# Mutating a minibinder against an Actinomycetes polyketide cyclase

The starting design was an 81-residue minibinder that laid two helices and its N-terminal loop against a polyketide cyclase from Actinomycetes.

Target sequence: MSSTSNFAAEHTIAAPLTAIYSTLCDIENTPSWNPAFTSAKATSTPGKFSIQALGLLRGTLELYQQADTVRMTITLPGLREESSWHLSSQGARTRVRHEIFQQGPLVALIGQHEASLVPGKRLSRLEQVVTTGSLA

Starting binder sequence: FFDFKSIEEVKDFFRELAENVAEYKERYGDPRRIIKLAIGLAKEILKEDYSDEERRELKEAFKEYQRENGFEEYVKYIERQ

Predicted structure:
């Protein structure tokens, strides 16, 4: 039986839209701030990356850039994730909405409660990296 | 969500899981969460349409890979909780 989850969070970050957008699109650096990724490497196909997730699973990430939206499709054994980051400039700050849709048997193993916390945790980590340049 | 073409491919995947758990344990020291995830994933794979003999073979292989990678006893401890 497959399971699904769909959770979102929103936060206004004290950084320009362009800085946040470029950080999100720098997929090979994603492991430095997003704990879901252990590694990420570009492939010969533009926009496609080889990834290792959760210290355990290897799969792929496809990046789609659309105006002020960054979308990702992640495929792992037992999981497909569709996620998006929607950016809206508010002067020197940027409103960021992150949505994560997941499907597959791995969703049941992760659990609905843990999955519900992920968008906010990713947003917090993104804010830290774009405003301070690193995670402590 | 799984696209294995033979039980040999499943065994190869189970071996990779066990090796990644061992690497995680070596790197971070406390692999409890990752082991629970690996065990759970293996159980989900075993729900696919395999014969009883095939399931037994796959279970035995995964147990062997756990042993080879030094965490079979930790699995037994976790499963008793």
């Amino acid at each position: 039986m497959s399971s699904t989850s769909n959770f979102a969070a929103e936060h206004t970050i004290a950084a320009p839209l362009t800085a946040i957008y470029s950080t999100l699109c720098d997929i090979e650096n994603t492991p430095s701030w997003n704990p879901a990724f252990t590694s990420a490497k570009a492939t010969s196909t533009p926009g496609k990356f080889s990834i290792q997730a959760l210290g355990l699973l290897r799969g792929t990430l496809e990046l789609y850039q659309q105006a002020d939206t960054v979308r990702m499709t992640i495929t792992l054994p037992g999981l497909r994730e569709e996620s998006s980051w929607h950016l809206s400039s508010q002067g020197a700050r940027t409103r960021v909405r992150h949505e994560i849709f997941q499907q597959g048997p791995l969703v049941a193993l992760i659990g609905q409660h843990e999955a519900s916390l992920v968008p906010g945790k990713r947003l917090s980590r993104l804010e830290q990296v774009v405003t301070t340049g690193s995670l402590a | 969500f799984f696209d294995f073409k033979s039980i040999e491919e499943v065994k190869d995947f189970f071996r990779e899981l066990a090796e990644n758990v061992a690497e995680y344990k070596e790197r971070y020291g406390d692999p409890r969460r990752i082991i629970k995830l690996a065990i759970g994933l293996a159980k989900e794979i075993l729900k696919e349409d395999y014969s009883d003999e095939e399931r037994r073979e796959l279970k035995e292989a995964f147990k062997e890979y756990q042993r080879e990678n030094g965490f079979e006893e930790y699995v037994k401890y976790i499963e008793r909780q």

Binder residues Leu17 and Asn20 in helix 1, and Ile34, Leu37 and Ala38 in helix 2, gathered around target Leu56, with Asn20 hydrogen bonding to its backbone. The binder's Phe13 and Leu41 met target Leu57, and its Glu16 formed a salt bridge with target Arg58. Binder Phe1, Phe2 and Glu44 lay against target Pro105.

All structures and binding effects described here were predicted by computation, and none was measured. Each mutant was built on the running best, initially the starting design, and compared with it. Mutations always refer to the binder.

## Phe1Ser

Phe1Ser, in the N-terminal loop, decreased predicted affinity. The phenylalanine had covered target Gly78, Gln103, Gly104 and Pro105, whereas the serine mutant could not be placed reliably. In this design, the ring may have helped anchor the loop.

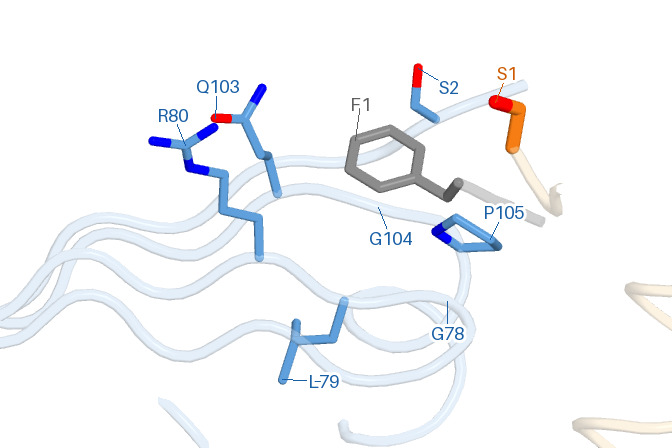
Phe1Ser laid onto the earlier pose near target Gly78, Gln103 and Pro105, with the old side chain gray, the new one orange and target residues blue. Throughout, dashed lines are the polar contacts of just the one model drawn; the discussion ignores those that don't recur across predictions.

## Phe1Arg and Phe13Ser

Together, Phe1Arg and Phe13Ser were expected to hurt binding badly. They removed both the terminal ring and the helix 1 ring that had rested on target Leu57 and Pro77, and no dependable complex emerged. Lost nonpolar packing was a likely cause, although the two effects could not be separated.

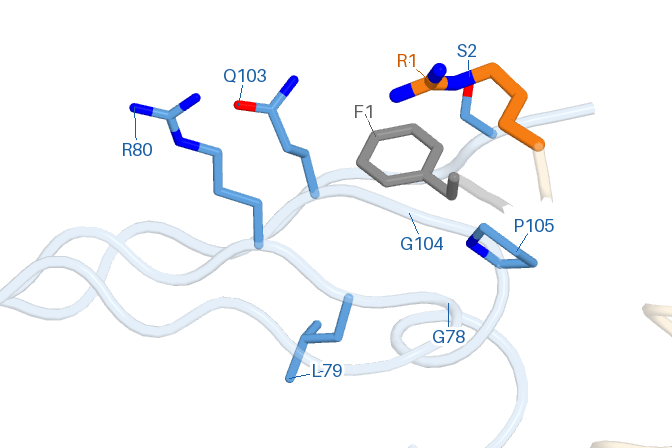
Phe1Arg laid onto the earlier pose, beside target Gly78, Arg80 and Pro105.

## Glu16Arg, Leu17Ala and Val21Phe

Predicted affinity decreased sharply with Glu16Arg, Leu17Ala and Val21Phe, all in helix 1. Glu16 had paired with target Arg58, while Leu17 had pressed against target Leu56 and Val21 had grazed it. The mutant's position was uncertain. Charge repulsion, a gap left by alanine and crowding by phenylalanine could each have contributed.

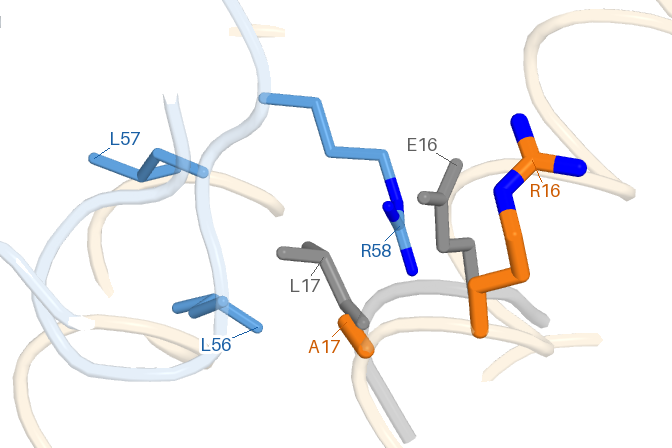
Glu16Arg and Leu17Ala with target Leu56, Leu57 and Arg58.

## Phe1Met

Phe1Met was expected to hurt binding. Of the ring's contacts, methionine kept only the one with target Gly104. A flexible nonpolar chain was apparently a poor substitute here for a broad, flat ring.

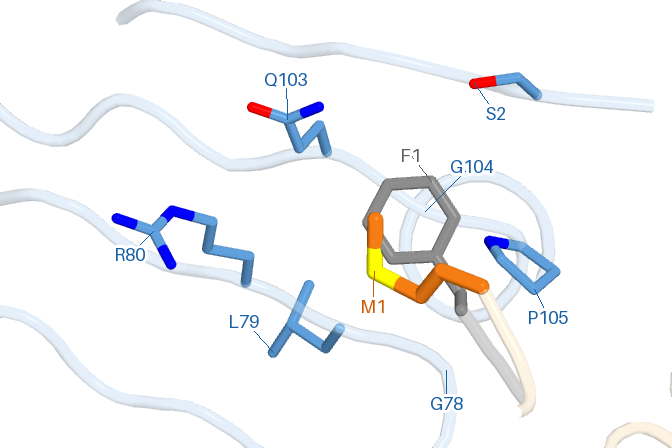
Phe1Met near target Gly78, Gln103, Gly104 and Pro105.

## Leu17Lys, Asn20His and Ala38Ile

Combining Leu17Lys, Asn20His and Ala38Ile greatly decreased predicted affinity. All three original residues had touched target Leu56, and the mutant had no well-defined placement. Putting a charge beside that leucine, replacing its backbone's hydrogen-bond partner and adding bulk may together have spoiled the fit.

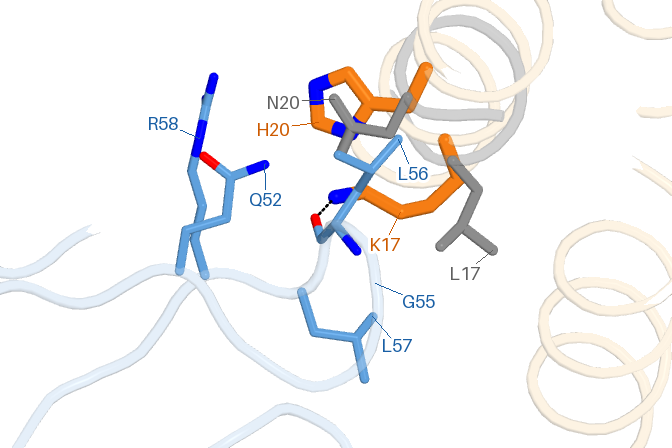
Asn20His and Leu17Lys near target Gly55, Leu56, Leu57 and Arg58.

## Ile34Val

Ile34Val, in helix 2, increased predicted affinity. Isoleucine had leaned on target Leu56, while valine, one carbon smaller, settled against target Gly55. Elsewhere, binder Phe13 lost contact with target Leu57. The shorter branch may have fitted more comfortably against the target's loop, where glycine leaves the backbone accessible. This mutant became the running best.

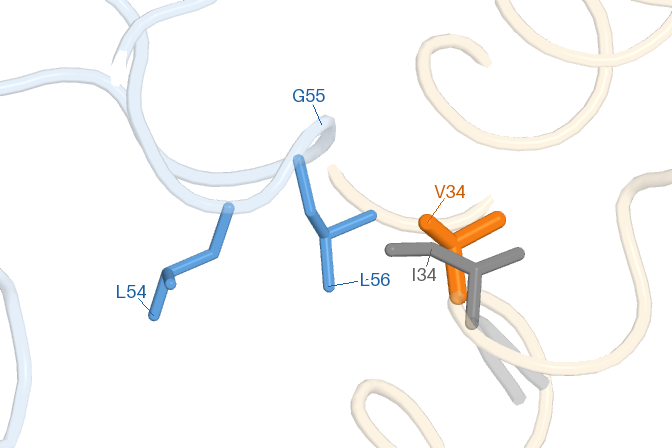
Ile34Val beside target Leu54, Gly55 and Leu56.

## Val34Ile and Leu41Glu

A large decrease in predicted affinity followed Val34Ile and Leu41Glu. Val34 had touched target Gly55 and Leu41 target Leu57, but the mutant could not be positioned with confidence. Because the starting design had accommodated Ile34, suspicion fell mainly on Glu41, whose charge would be costly to bury against a leucine.

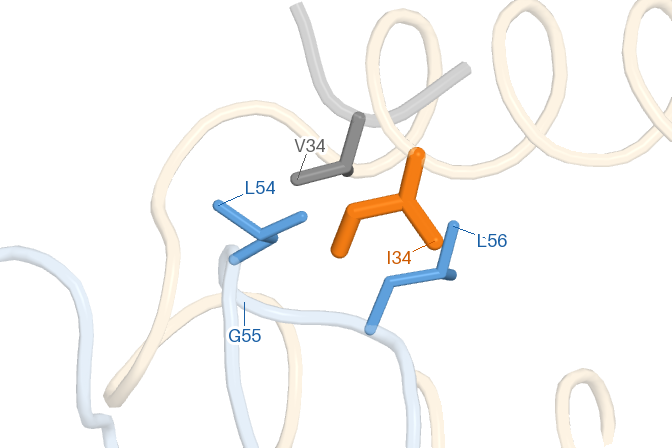
Val34Ile laid onto the earlier pose, with target Leu54, Gly55 and Leu56.

## Glu16Phe and Glu44Leu

Glu16Phe with Glu44Leu was expected to hurt binding severely. The glutamates had respectively paired with target Arg58 and rested on target Pro105, and no reliable arrangement replaced those contacts. Losing the acid near the arginine was a plausible cause, though neither mutation was tested alone.

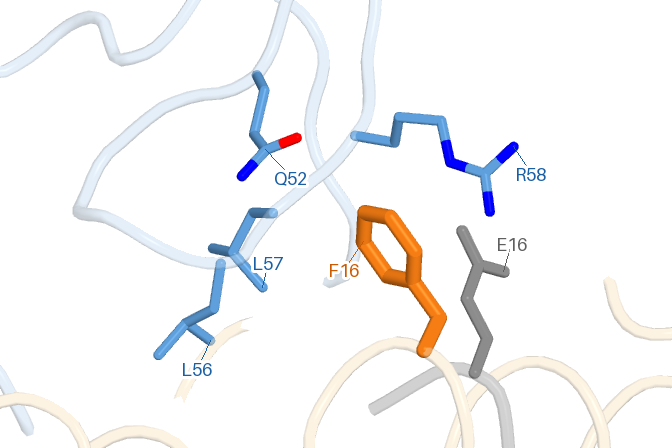
Glu16Phe near target Gln52, Leu56, Leu57 and Arg58.

## Phe13Lys, Leu41Val and Glu44Gln

The mutant carrying Phe13Lys, Leu41Val and Glu44Gln showed a steep decrease in predicted affinity. The original side chains had met target Pro77, Leu57 and Pro105, respectively, and the new complex was unresolved. A charged lysine and a shorter valine probably covered this nonpolar surface poorly.

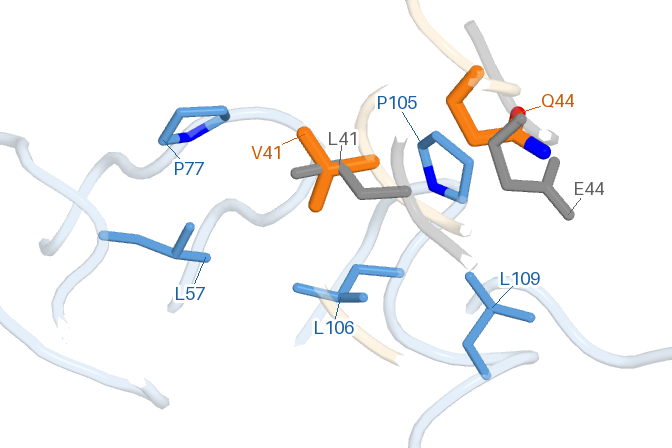
Leu41Val and Glu44Gln with target Leu57, Pro77, Pro105 and Leu106.

## Gly40Asn

Predicted affinity decreased with Gly40Asn in helix 2. Glycine had only brushed target Leu109, and asparagine made fuller contact. However, binder Leu37 lost that same leucine, while binder Phe1 and Glu44 parted from target Gly78 and Pro105, respectively. The added side chain seemed to disturb more packing than it supplied.

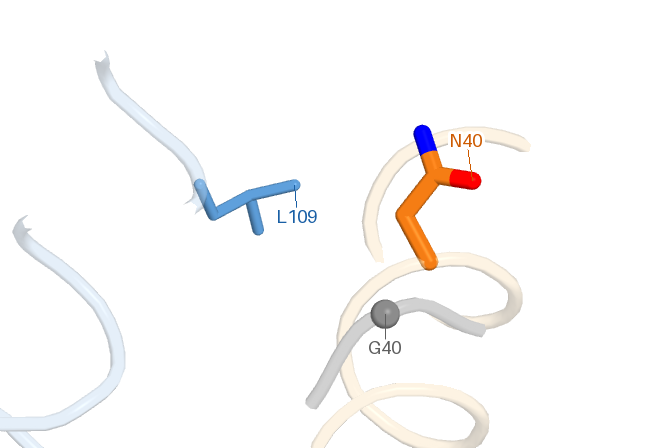
Gly40Asn beside target Leu109.

## Tyr24Gln and Ala38Trp

Tyr24Gln and Ala38Trp left predicted affinity about the same. Tryptophan kept alanine's contact with target Leu56 and reached target Leu57, which binder Phe13 also regained. In exchange, glutamine gave up tyrosine's contact with target Gly55, binder Asn20 lost its hydrogen bond to the target backbone, and binder Leu37 left target Leu54 and Leu56. Gains and losses apparently cancelled, and neither mutation was kept.

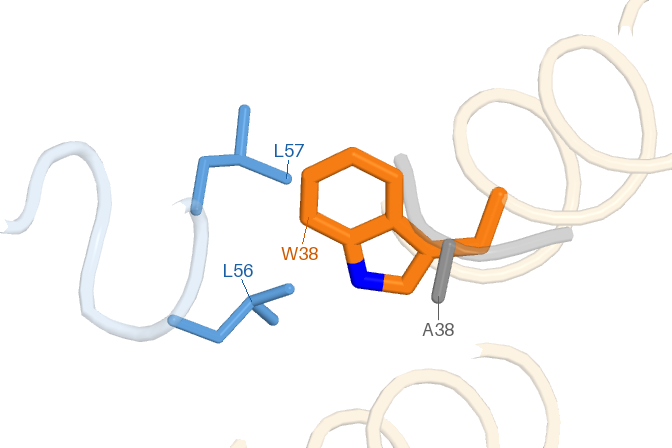
Ala38Trp with target Leu56 and Leu57.

## Leu41Ile and Glu44Ile

The helix 2 pair Leu41Ile and Glu44Ile was expected to help binding. Position 41 retained target Leu57 and added target Leu106, while position 44 extended from the target's Pro105 to its Leu106 and Leu109. Binder Phe13 also regained target Leu57.

Better coverage of this hydrophobic patch probably outweighed the losses: binder Glu16's salt bridge, and the contacts of binder Leu17 and Leu37 with target Leu56 and Leu54, respectively. Both mutations entered the running best.

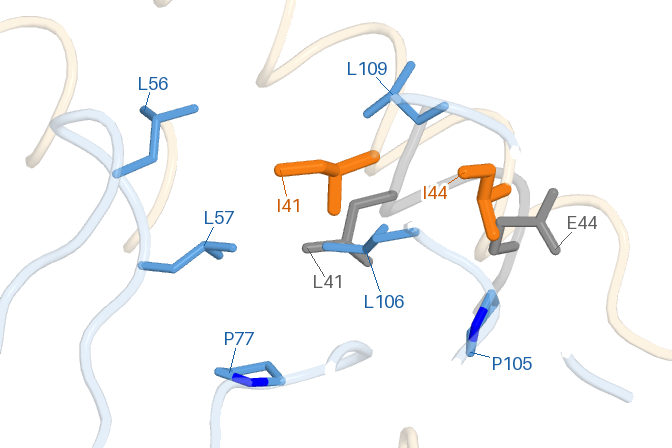
Leu41Ile and Glu44Ile near target Leu57, Pro105, Leu106 and Leu109.

## Glu16Arg

On its own, Glu16Arg greatly decreased predicted affinity. Glutamate had by now made only marginal contact with target Arg58, but its replacement put a positive charge close to that residue. A salt bridge from binder Glu23 to the same arginine disappeared, as did binder Ile41's contact with target Leu106. Charge at position 16 seemed to matter even without a direct salt bridge.

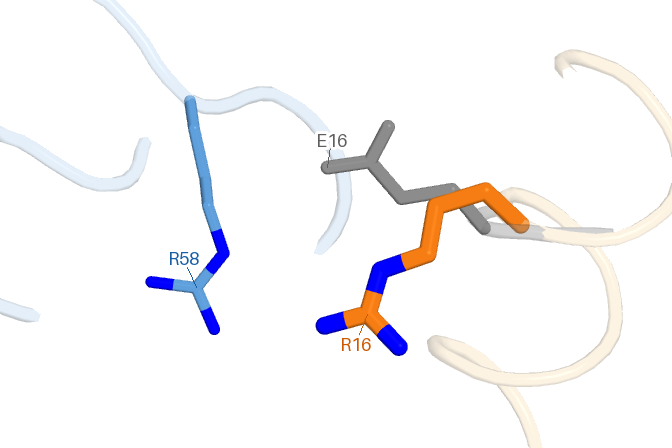
Glu16Arg beside target Arg58.

## Phe1Ser, Val21Ala and Glu48Leu

Predicted affinity increased with Phe1Ser, Val21Ala and Glu48Leu. Serine merely skimmed the surface that the ring had covered, position 21 still only grazed target Leu56, and loop position 48 had no consistent contact before or after. The gains appeared at binder Leu37, which now met target Leu54, Leu56 and Leu109.

Since Phe1Ser alone had been unfavorable in the starting design, its cost was presumably offset or altered in this setting. No single mutation could be credited, and all three were carried forward.

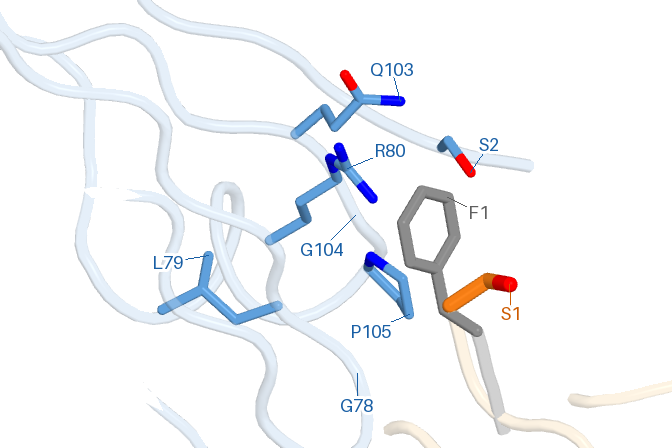
Phe1Ser near target Gly78, Leu79 and Pro105.

## Glu16Trp

Glu16Trp was expected to hurt binding greatly. Where glutamate had scarcely reached the target's Arg58, tryptophan spread over its Leu57, Arg58 and Pro77. Binder Phe2 meanwhile exchanged target Pro77 and Leu106 for target Leu79, Arg80 and Gln103. The added packing did not explain the result, but every replacement tried at position 16 had removed a negative charge near the target's arginine.

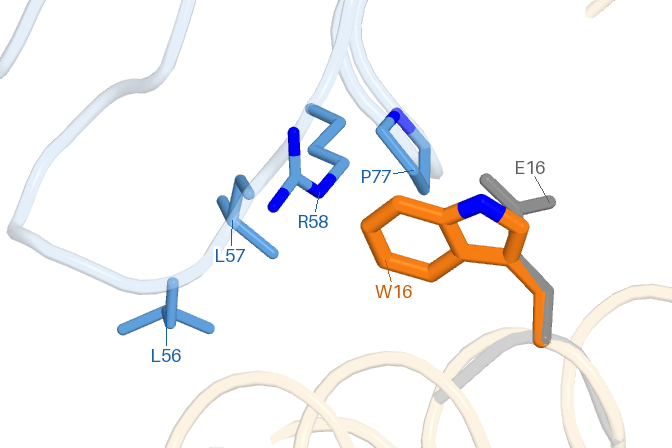
Glu16Trp with target Leu57, Arg58 and Pro77, the old binder laid onto the new pose.

## Ile41Leu

The reversion Ile41Leu decreased predicted affinity. Leucine kept contact with target Leu57 and Leu106 and added target Leu109, yet binder Phe2 lost target Leu106 and binder Val34 lost target Leu56. As the two side chains are isomers, isoleucine's branching nearer the backbone may have better suited the surrounding packing.

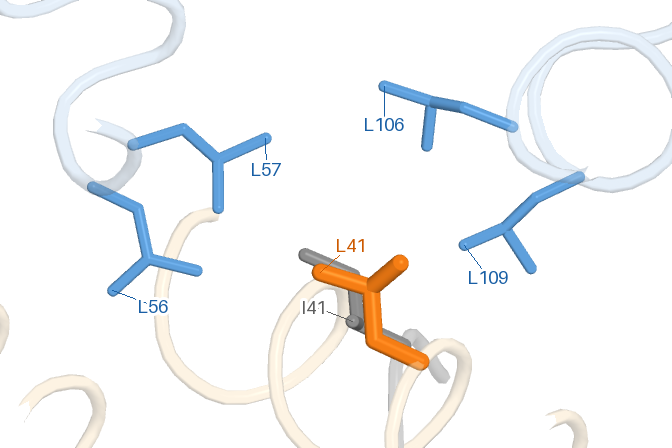
Ile41Leu among target Leu56, Leu57, Leu106 and Leu109.

## Phe13Arg and Leu37Phe

With Phe13Arg and Leu37Phe, predicted affinity decreased steeply. Phe13 had covered target Leu57 and Pro77, and Leu37 had fitted among target Leu54, Leu56 and Leu109. No trustworthy placement was found for the mutant. A charge on the first patch, a bulky ring in the second, or both could have been responsible.

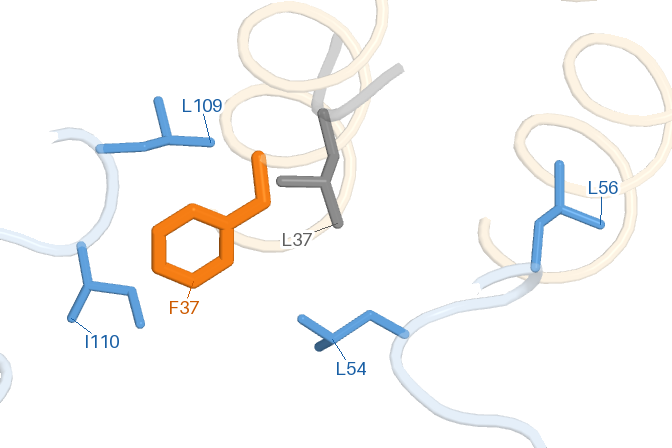
Leu37Phe with target Leu54, Leu56, Leu109 and Ile110.

## Glu9Asp

Glu9Asp, in helix 1, was expected to help binding. Neither acid made steady contact with the target, but the binder shifted. Its Phe2 left target Pro77, Pro105 and Leu106, settled against target Leu79 and Arg80, and formed a backbone-to-backbone hydrogen bond with target Gly78. That bond may have contributed, although the contacts did not reveal how the shorter side chain caused the shift. The mutation was kept.

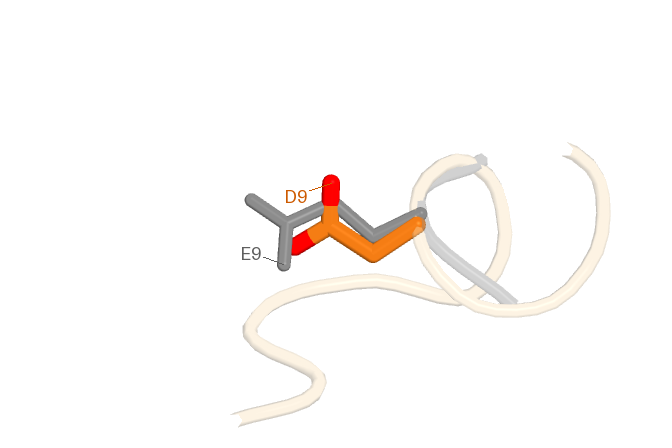
Glu9Asp with the old binder laid onto the new pose and no target residue near enough to draw.

## The resulting design

The best design overall carried Phe1Ser, Glu9Asp, Val21Ala, Ile34Val, Leu41Ile, Glu44Ile and Glu48Leu. Its predicted affinity was far higher than the starting design's, and its interface was modelled with confidence.

Final binder sequence: SFDFKSIEDVKDFFRELAENAAEYKERYGDPRRVIKLAIGIAKIILKLDYSDEERRELKEAFKEYQRENGFEEYVKYIERQ

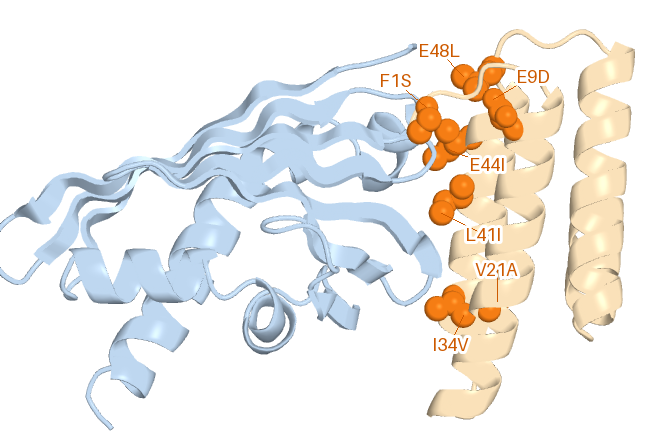
The whole final complex, with the target pale blue, the binder pale orange and side chains that differ from the start as orange spheres.

## What this target wants from a binder

The predictions favored closely fitted aliphatic side chains along binder helix 2: valine at 34 against target Gly55, leucine at 37 among target Leu54, Leu56 and Leu109, and isoleucines at 41 and 44 over the patch formed by target Leu57, Leu106, Ala108 and Leu109. In the final model, binder Ile45 and Leu48 continued this surface onto target Pro105.

The favored design also kept aromatic rings at binder positions 2 and 4 around target Gly78, and at 13 over target Leu57 and Pro77. The ring at position 1 mattered early but was dispensable in a later combination. Polar side chains completed the interface: binder Asn20 and Arg33 hydrogen bonded to the backbones of target Leu56 and Leu54, respectively, while binder Asn20 and Glu23 engaged target Arg58.

The predictions argued against replacing the binder's Glu16 with a basic or aromatic residue, or its Gly40 with asparagine. Charges at binder positions 13, 17 and 41 were also disfavored, though seen only alongside other mutations. Extra contacts at a mutated position were not enough to raise predicted affinity, which appeared to depend on matching charge and on the fit of the whole interface.